Nanobody variants against ribosomal RNA small subunit methyltransferase G

The target was ribosomal RNA small subunit methyltransferase G from Betaproteobacteria, an enzyme that methylates 16S rRNA. The binding site consisted mostly of loops and strands, with acidic side chains, small nonpolar residues and accessible backbone groups.

Target sequence: MGLQLSPQALEQLGLLLQLLAKWNRVHNLTSLAESRWVSHHLLDSLSIVSILPDGRLIDVGSGGGFPGLPVAIAEPNREIVLLDSSHKKTAFLRQAVAELGLANVAVETARSESYRPEAAFDVVVSRAFSDLKSFLTLAGHLCREGGTLLAMKGAMPRGELDELPPGAVRQTVQLEVPMIDAQRHAVFLNPPAARIG

Starting nanobody (VHH): QVQLVESGGALVQPGGSLRLSCAASGFKSRTPFMWWYRQAPGKEREWVAGINLDFGLVKYEDSVKGRFTISRDDARNTVYLQMNSLKPEDTAVYYCAKGGMGGYSSSYDWWGQGTQVTVSS

Modelled complex:
């Protein structure tokens, strides 16, 4: 992975997992078994840190805070918004931000298609969308002109890529995620052409 | 419409103190981040400190930690930077901003006009 984390970041990641365990017993924040949280939540999320473009980032459909919270911990100087439509999930996210002391993180409860921030984001990341077209349709407006949407995928999504308009896909990157046997990919997308104004 | 206005910059002797103010107006929605930056002559603008207003969480650049303190007055929509034990190397134009944090840039950041702080004997 090549990522170096401060002692504070490692402590914060440990606390995040402790908080997730406590809250997940009551609120079903993730269906993933606890034995897979390090590999499939933390390491998977951290795998994109070295390839993230500069700028303000929004994590759409953040859920239990993945990838947004590990990214915020690893890059404490990046402004990050965690967006989820579920009040239960954003209540957890707010508790996590407060307990971890993450001054660089805001939490918003809204559907992505309805969220209208004062300014668009440089990076729109998501692990939550079932397909790339939905991601562009429902979250594309959150990305500034010239910015980047980044979709975290497992296997290479060839069928989904073929459904996108010309110029939408910037590149695909195979991720190396320790302790995960399956393929992992990041798909970099260009924001939709200037929307009807 | 949207404005960030800094004030409180002055000439002070080394070891002195100043309090800067950043008043925000015209924002349609709550933007929880308020950052302080500074730019010394001939240098790049650097992040100094910031506050997340939603959580009351503050962060300081290492060189100012323990000397600078952020506070807030929500009724006046104002954030303050109390600067103690000032050093000549703190001399700079100080800006408040929403966005632009940590060396990251965005075409949608809002910046104040700046206020001059000079630390000189």
């Amino acid at each position: 992975m090549g990522l170096q984390l401060s002692p504070q970041a490692l402590e914060q990641l440990g606390l995040l997992l402790q908080l997730l365990a406590k809250w997940n017993r009551v609120h079903n924040l993730t269906s993933l078994a606890e034995s897979r949280w390090v590999s499939h939540h933390l390491l998977d999320s951290l795998s994109i840190v070295s390839i993230l473009p500069d700028g303000r980032l929004i994590d759409v459909g953040s859920g239990g805070g993945f990838p947004g919270l590990p990214v915020a911990i690893a890059e404490p100087n990046r402004e990050i918004v965690l967006l989820d439509s579920s009040h239960k999930k954003t209540a957890f996210l707010r508790q996590a931000v407060a307990e971890l002391g993450l001054a660089n993180v805001a939490v918003e409860t809204a559907r992505s298609e309805s969220y209208r921030p004062e300014a668009a984001f440089d990076v729109v990341v998501s692990r939550a969308f079932s397909d790339l077209k939905s991601f562009l349709t429902l979250a594309g407006h959150l990305c500034r002109e010239g910015g980047t949407l980044l979709a975290m995928k497992g296997a290479m999504p060839r069928g989904e890529l073929d459904e996108l308009p010309p110029g939408a896909v910037r590149q695909t990157v195979q991720l190396e995620v320790p302790m995960i046997d399956a393929q992992r990919h990041a798909v970099f997308l260009n924001p939709p052409a200037a929307r009807i104004g | 419409q949207v404005q960030l206005v800094e004030s409180g910059g002055a000439l002070v002797q080394p070891g002195g103190s100043l309090r800067l103010s950043c008043a925000a107006s015209g924002f349609k929605s709550r933007t929880p981040f308020m950052w302080w930056y500074r730019q010394a002559p001939g240098k790049e603008r650097e992040w100094v400190a910031g506050i997340n207003l939603d959580f009351g969480l503050v962060k300081y650049e290492d060189s100012v930690k323990g000397r600078f303190t952020i506070s807030r007055d929500d009724a006046r929509n104002t954030v303050y930077l109390q600067m103690n034990s000032l050093k000549p190397e703190d001399t700079a134009v100080y800006y408040c901003a929403k966005g632009g944090m940590g060396g990251y840039s965005s075409s949608y950041d809002w910046w104040g006009q700046g206020t001059q702080v000079t630390v000189s004997s």

Numbering runs sequentially along each chain and does not follow an antibody scheme. All structures and binding effects were computed, and none was tested by experiment. Each round mutated the running best, initially the starting nanobody.

Round 1 combined p.Phe27Asn and p.Phe33Gln in CDR1 with p.Asn52Leu in CDR2. Against the running best, the set likely lost heavily on binding. Binder Phe27 had only grazed target Glu118, but Phe33 had rested against target Glu79, Asn104, Val105 and Ala106, and binder Asn52 had hydrogen-bonded to the target backbone at Ala103 and Val105. The variant could not be placed reliably. Losing the aromatic surface of Phe33 or the bonding amide of Asn52 could each have contributed.

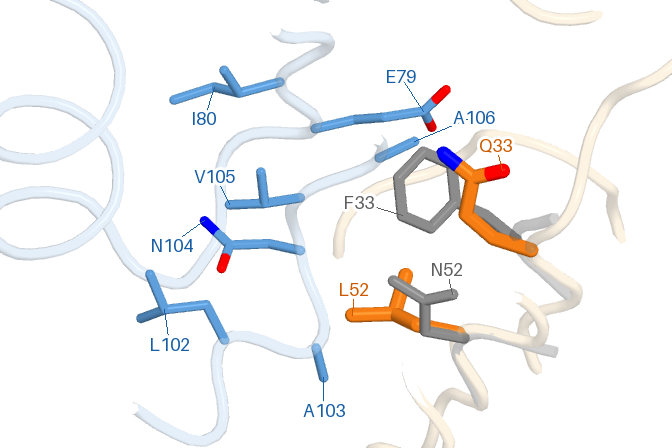
Mutations p.Phe33Gln and p.Asn52Leu overlaid on the earlier pose, with old side chains gray, new ones orange and target residues, including Glu79 and Ala103 to Ala106, blue. These views use one predicted model apiece and draw its polar contacts as dashes; the text goes by what most predictions agree on, which may be fewer bonds.

Round 2 made p.Leu57Ser in CDR2, and predicted binding was diminished. The leucine had lain against the target loop at Gly101, Leu102 and Ala103. No dependable pose emerged for the mutant, but a short, polar serine would presumably cover less of this largely nonpolar patch.

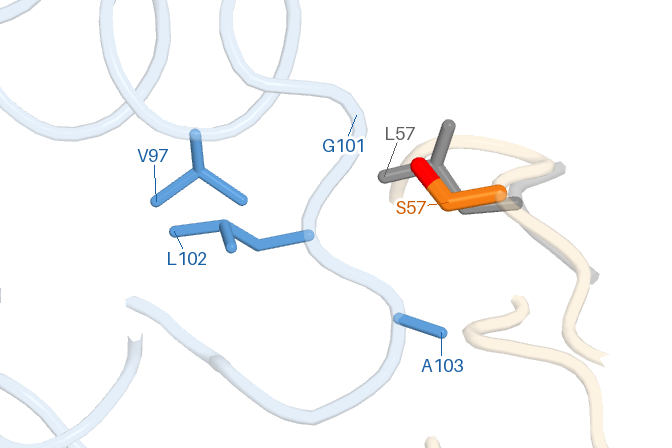
Mutation p.Leu57Ser beside target Val97, Gly101, Leu102 and Ala103.

In round 3, with p.Met101Ser and p.Trp110Tyr in CDR3, binding was predicted to suffer badly. The methionine had contacted target Asn77 and Asn104, and the tryptophan had leaned on target Glu118 and Ala119. Both replacements were smaller and may have given up packing surface, though the new arrangement was uncertain and neither mutation was tested alone.

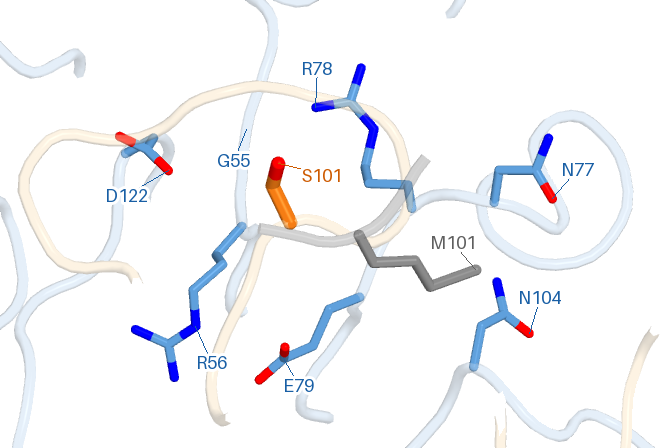
Mutation p.Met101Ser near target Asn77, Arg78, Glu79 and Asn104.

Round 4 brought together p.Phe27Asp, p.Phe33Leu and p.Tyr108His, which likely bound far less well than the running best. The binder's Tyr108, in CDR3, had sat against target Ala119 and Ala120. Modeling left the new contacts unresolved. Aspartate may have been repelled by target Glu118, while leucine, although hydrophobic, lacked the flat ring that had covered the target around Val105.

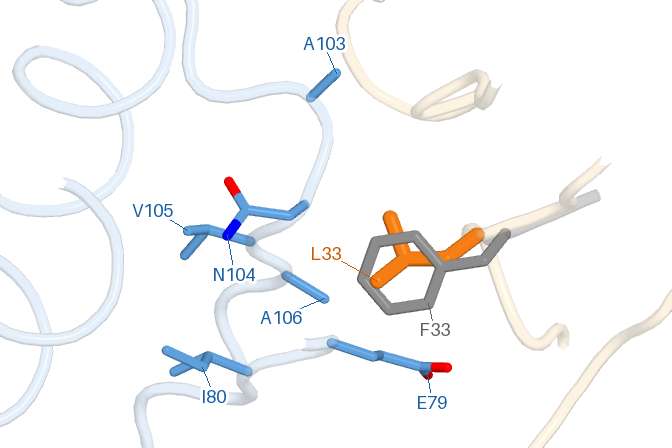
Mutation p.Phe33Leu facing target Glu79, Asn104, Val105 and Ala106.

Round 5 paired p.Phe27His with p.Leu57Tyr, and modeled binding fell sharply. The variant had no trustworthy pose. A long, rigid tyrosine may have fitted poorly where leucine had met target Gly101 to Ala103, but the histidine, replacing a marginal contact with target Glu118, could not be excluded as a cause.

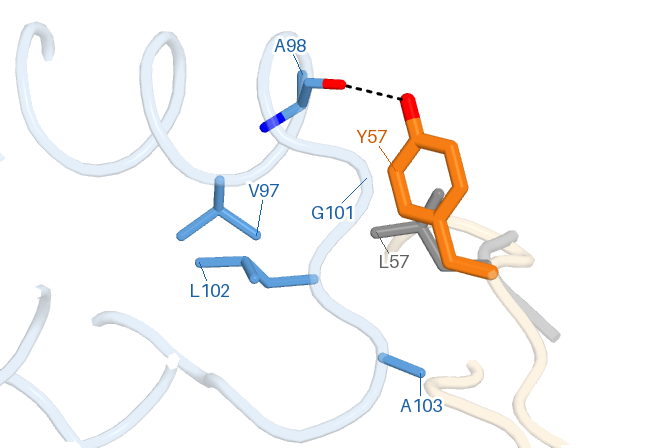
Mutation p.Leu57Tyr with target Val97, Ala98 and Gly101 to Ala103.

For p.Lys59Tyr and p.Trp110Tyr in round 6, the prediction was much weaker binding. Binder Lys59, in CDR2, had hydrogen-bonded to target Asn77, and a stiff ring might not reproduce the reach of its flexible amine. The complex could not be modeled with confidence. Since round 3 also replaced the tryptophan beside target Glu118 and Ala119, that mutation was a shared suspect.

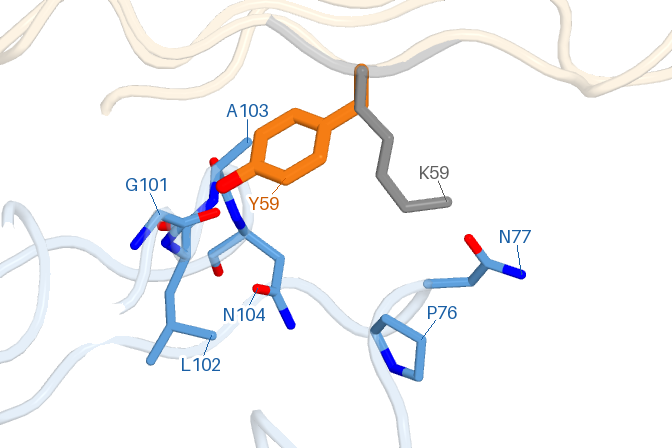
Mutation p.Lys59Tyr superimposed on the earlier pose near target Pro76, Asn77 and Asn104.

Round 7 tested p.Leu57Gly alone, and it likely lost to the running best by a wide margin. Glycine left no side chain to meet target Gly101, Leu102 and Ala103, and no reliable placement was found. The drop was larger than with serine, suggesting that side-chain coverage mattered here, although glycine may also have loosened CDR2.

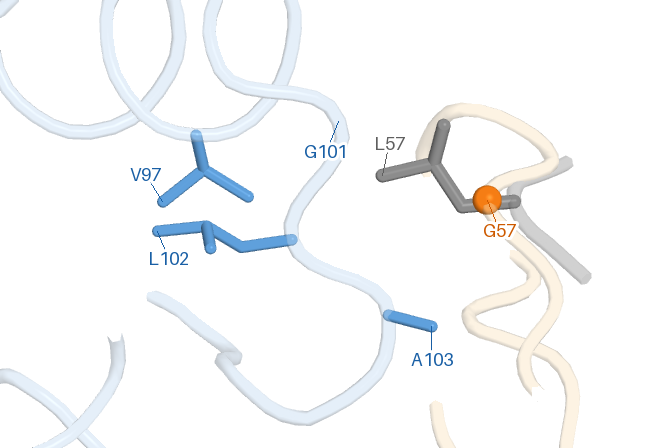
Mutation p.Leu57Gly opposite target Val97 and Gly101 to Ala103.

Round 8 introduced p.Phe33Val and p.Val58Thr, and computed binding was greatly diminished. Binder Val58, in CDR2, had only brushed target Ala103, whereas binder Phe33 had spanned target Glu79 and Asn104 to Ala106. The new pose was uncertain, but shrinking the ring to a short, branched valine seemed the likelier cause.

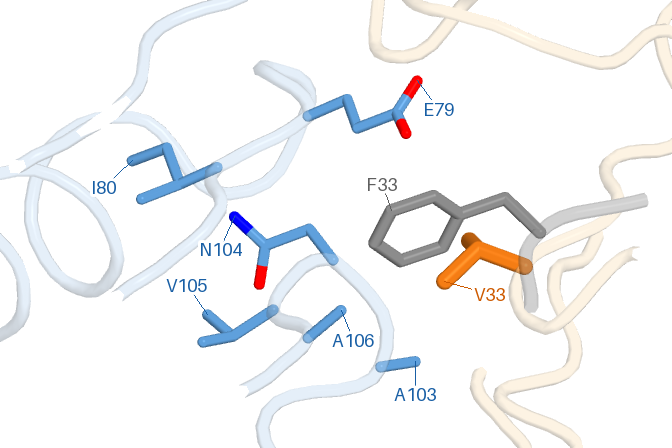
Mutation p.Phe33Val next to target Glu79, Ile80 and Ala103 to Ala106.

With p.Ser29Arg, p.Lys59Tyr and p.Tyr108Asp in round 9, binding was expected to suffer severely. The old side chains had supplied, respectively, a hydrogen bond to target Glu118, a hydrogen bond to target Asn77 and packing against target Ala119 and Ala120. Aspartate would plausibly suit those alanines poorly, but without a dependable structure the effects could not be separated. The starting nanobody remained the running best.

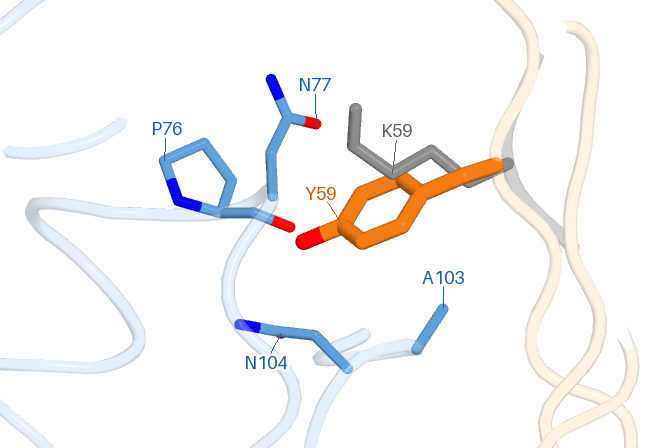
Mutation p.Lys59Tyr placed on the earlier pose with target Pro76, Asn77, Ala103 and Asn104.

Round 10 made p.Phe55Asn in CDR2, which likely won on binding against the running best and was carried forward. The phenylalanine had pressed against target Arg94, Val97 and Ala98, whereas asparagine only skimmed Val97 on the target helix. Elsewhere, binder Ser29 traded its side-chain hydrogen bond to target Glu118 for one to the backbone of target Arg116, and now lay against that glutamate. The lost packing did not explain the gain; possibly the bulky ring had kept the rest of the binder from seating well.

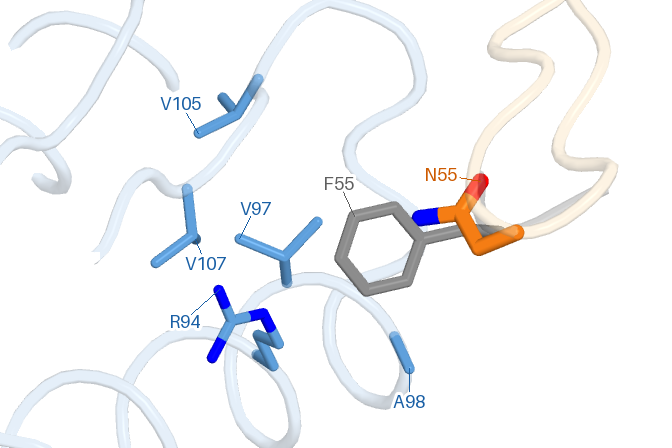
Mutation p.Phe55Asn alongside target Arg94, Val97 and Ala98.

Round 11 combined p.Asn52Val with p.Ser106Lys in CDR3, and predicted binding dropped steeply. The asparagine had contacted target Ala103 and hydrogen-bonded to the backbone of target Val105, while the serine had hardly reached target Asp122. The variant gave no convincing pose. Valine's side chain cannot form hydrogen bonds, which offered a reasonable explanation, though the lysine may have contributed.

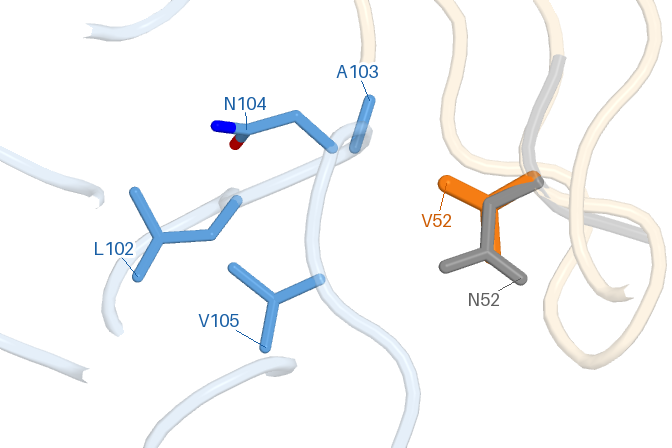
Mutation p.Asn52Val overlaid on the earlier pose beside target Leu102 to Val105.

In round 12, with p.Ser29His and p.Ser106Arg, binding was predicted to improve, and both entered the running best. The CDR1 histidine kept the hydrogen bonds to target Arg116 and Glu118 and spread its ring along target Arg116, Pro117 and Glu118. The backbones of binder Arg106 and Ser107 bonded to target Asp122, while binder Tyr104 lost contact with target Gly55. The new arginine also lay against target Arg144, bringing like charges together. The added packing and bonds apparently outweighed these costs, but neither mutation could be credited alone.

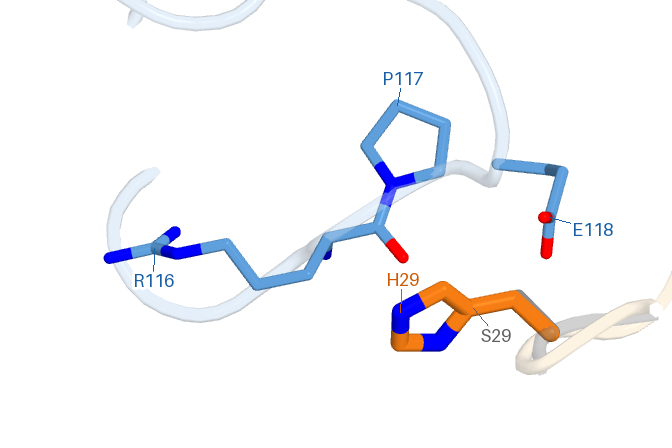
Mutation p.Ser29His along target Arg116, Pro117 and Glu118.

Round 13 tried p.Asn52Trp, which likely fell far short of the running best on binding. The compact amide had fitted against target Ala103 while bonding to the backbone of target Val105. The mutant could not be positioned with confidence, but an indole was probably too large to do the same. Together with the leucine and valine variants, this suggested a need for a small hydrogen-bonding side chain.

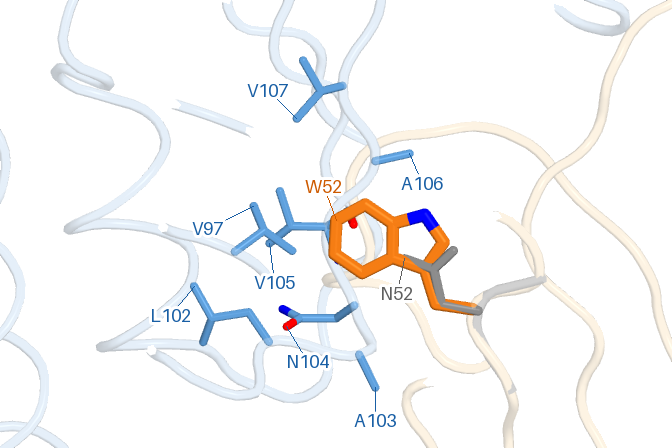
Mutation p.Asn52Trp superimposed on the earlier pose among target Val97 and Leu102 to Val107.

Round 14 made p.Pro32Tyr in CDR1 and p.Asp109Ala in CDR3; modeled binding was enhanced, and both were kept. Proline had touched only target Ala106. Tyrosine retained that contact, reached target Val81 and hydrogen-bonded to target Glu108 and Tyr115, using both its ring and its hydroxyl. Binder Asn52 regained its bond to the backbone of target Ala103, and binder Asp54 met target Ala106 and bonded to the backbone of target Val107. Binder Arg106 lost its bond to target Asp122. Position 109 of the binder made no stable contact before or after, so the tyrosine was the likelier contributor, though it was not tested separately.

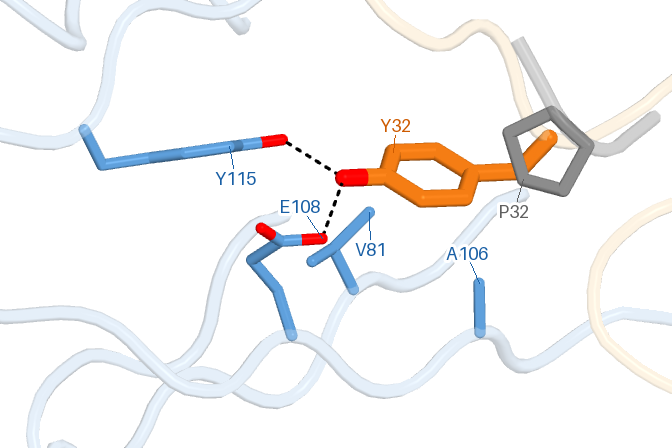
Mutation p.Pro32Tyr among target Val81, Ala106, Glu108 and Tyr115.

For p.Gly102His, p.Gly103Leu and p.Arg106Ser in round 15, all in CDR3, binding was computed to improve, and the set was kept. Histidine settled against target Asn77, which glycine had scarcely reached. Binder positions 103 and 106 had no persistent target contact on either side of this comparison, and binder Ser105 lost a hydrogen bond to target Asp122. The contacts explained the result only partly. Replacing the glycines may also have made the loop less flexible.

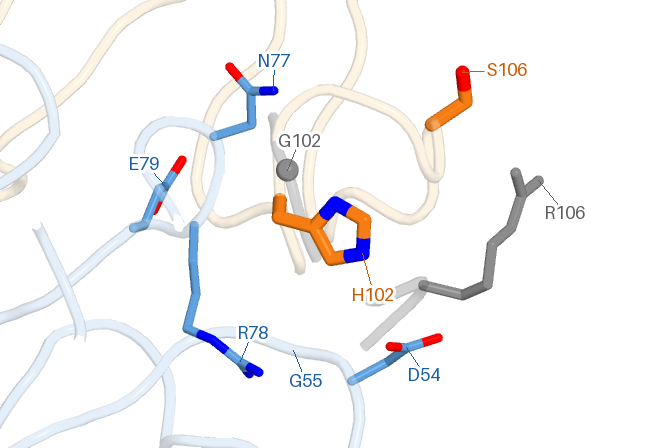
Mutations p.Gly102His and p.Arg106Ser with target Asp54, Gly55 and Asn77 to Glu79.

The round 15 variant was the overall best and was predicted to bind far better than the start. It carried p.Ser29His, p.Pro32Tyr, p.Phe55Asn, p.Gly102His, p.Gly103Leu and p.Asp109Ala, with position 106 back at serine.

Final nanobody: QVQLVESGGALVQPGGSLRLSCAASGFKHRTYFMWWYRQAPGKEREWVAGINLDNGLVKYEDSVKGRFTISRDDARNTVYLQMNSLKPEDTAVYYCAKGGMHLYSSSYAWWGQGTQVTVSS

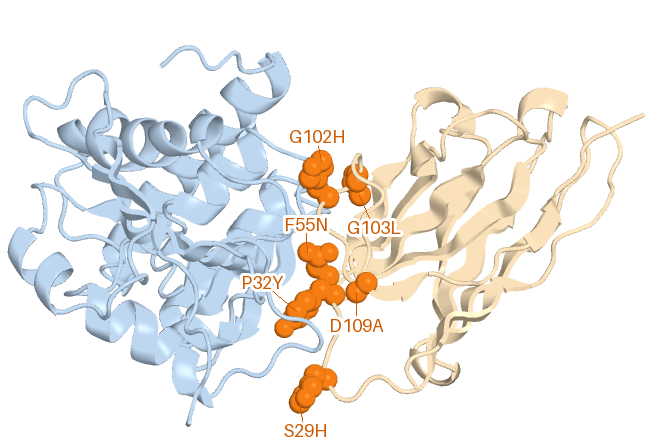
The whole final complex, with the target pale blue, the binder pale orange and side chains that differ from the start as orange spheres.

The predictions favored a binder that combined aromatic packing with hydrogen bonds to the target backbone. In CDR1, that meant histidine at 29 along target Arg116 to Glu118, tyrosine at 32 reaching target Glu108 and Tyr115, and phenylalanine at 33 over target Asn104 to Ala106. Binder Arg30 formed a salt bridge with target Glu108, and binder Trp35 bonded to target Glu79, though neither was varied. In CDR2, the models preferred a small amide at 52 for the target backbone, asparagine over phenylalanine at 55, leucine at 57 against target Gly101 to Ala103, and lysine at 59 toward target Pro76 and Asn77. In CDR3, rings at 102 and 104 met target Asn77, and tryptophan at 110 covered target Glu118 and Ala119. The clearest changes to avoid were shrinking binder Leu57 and putting a bulky ring in place of Asn52. Replacing binder Phe27, Phe33, Lys59, Tyr108 or Trp110 was also disfavored, although that evidence came only from combined mutations.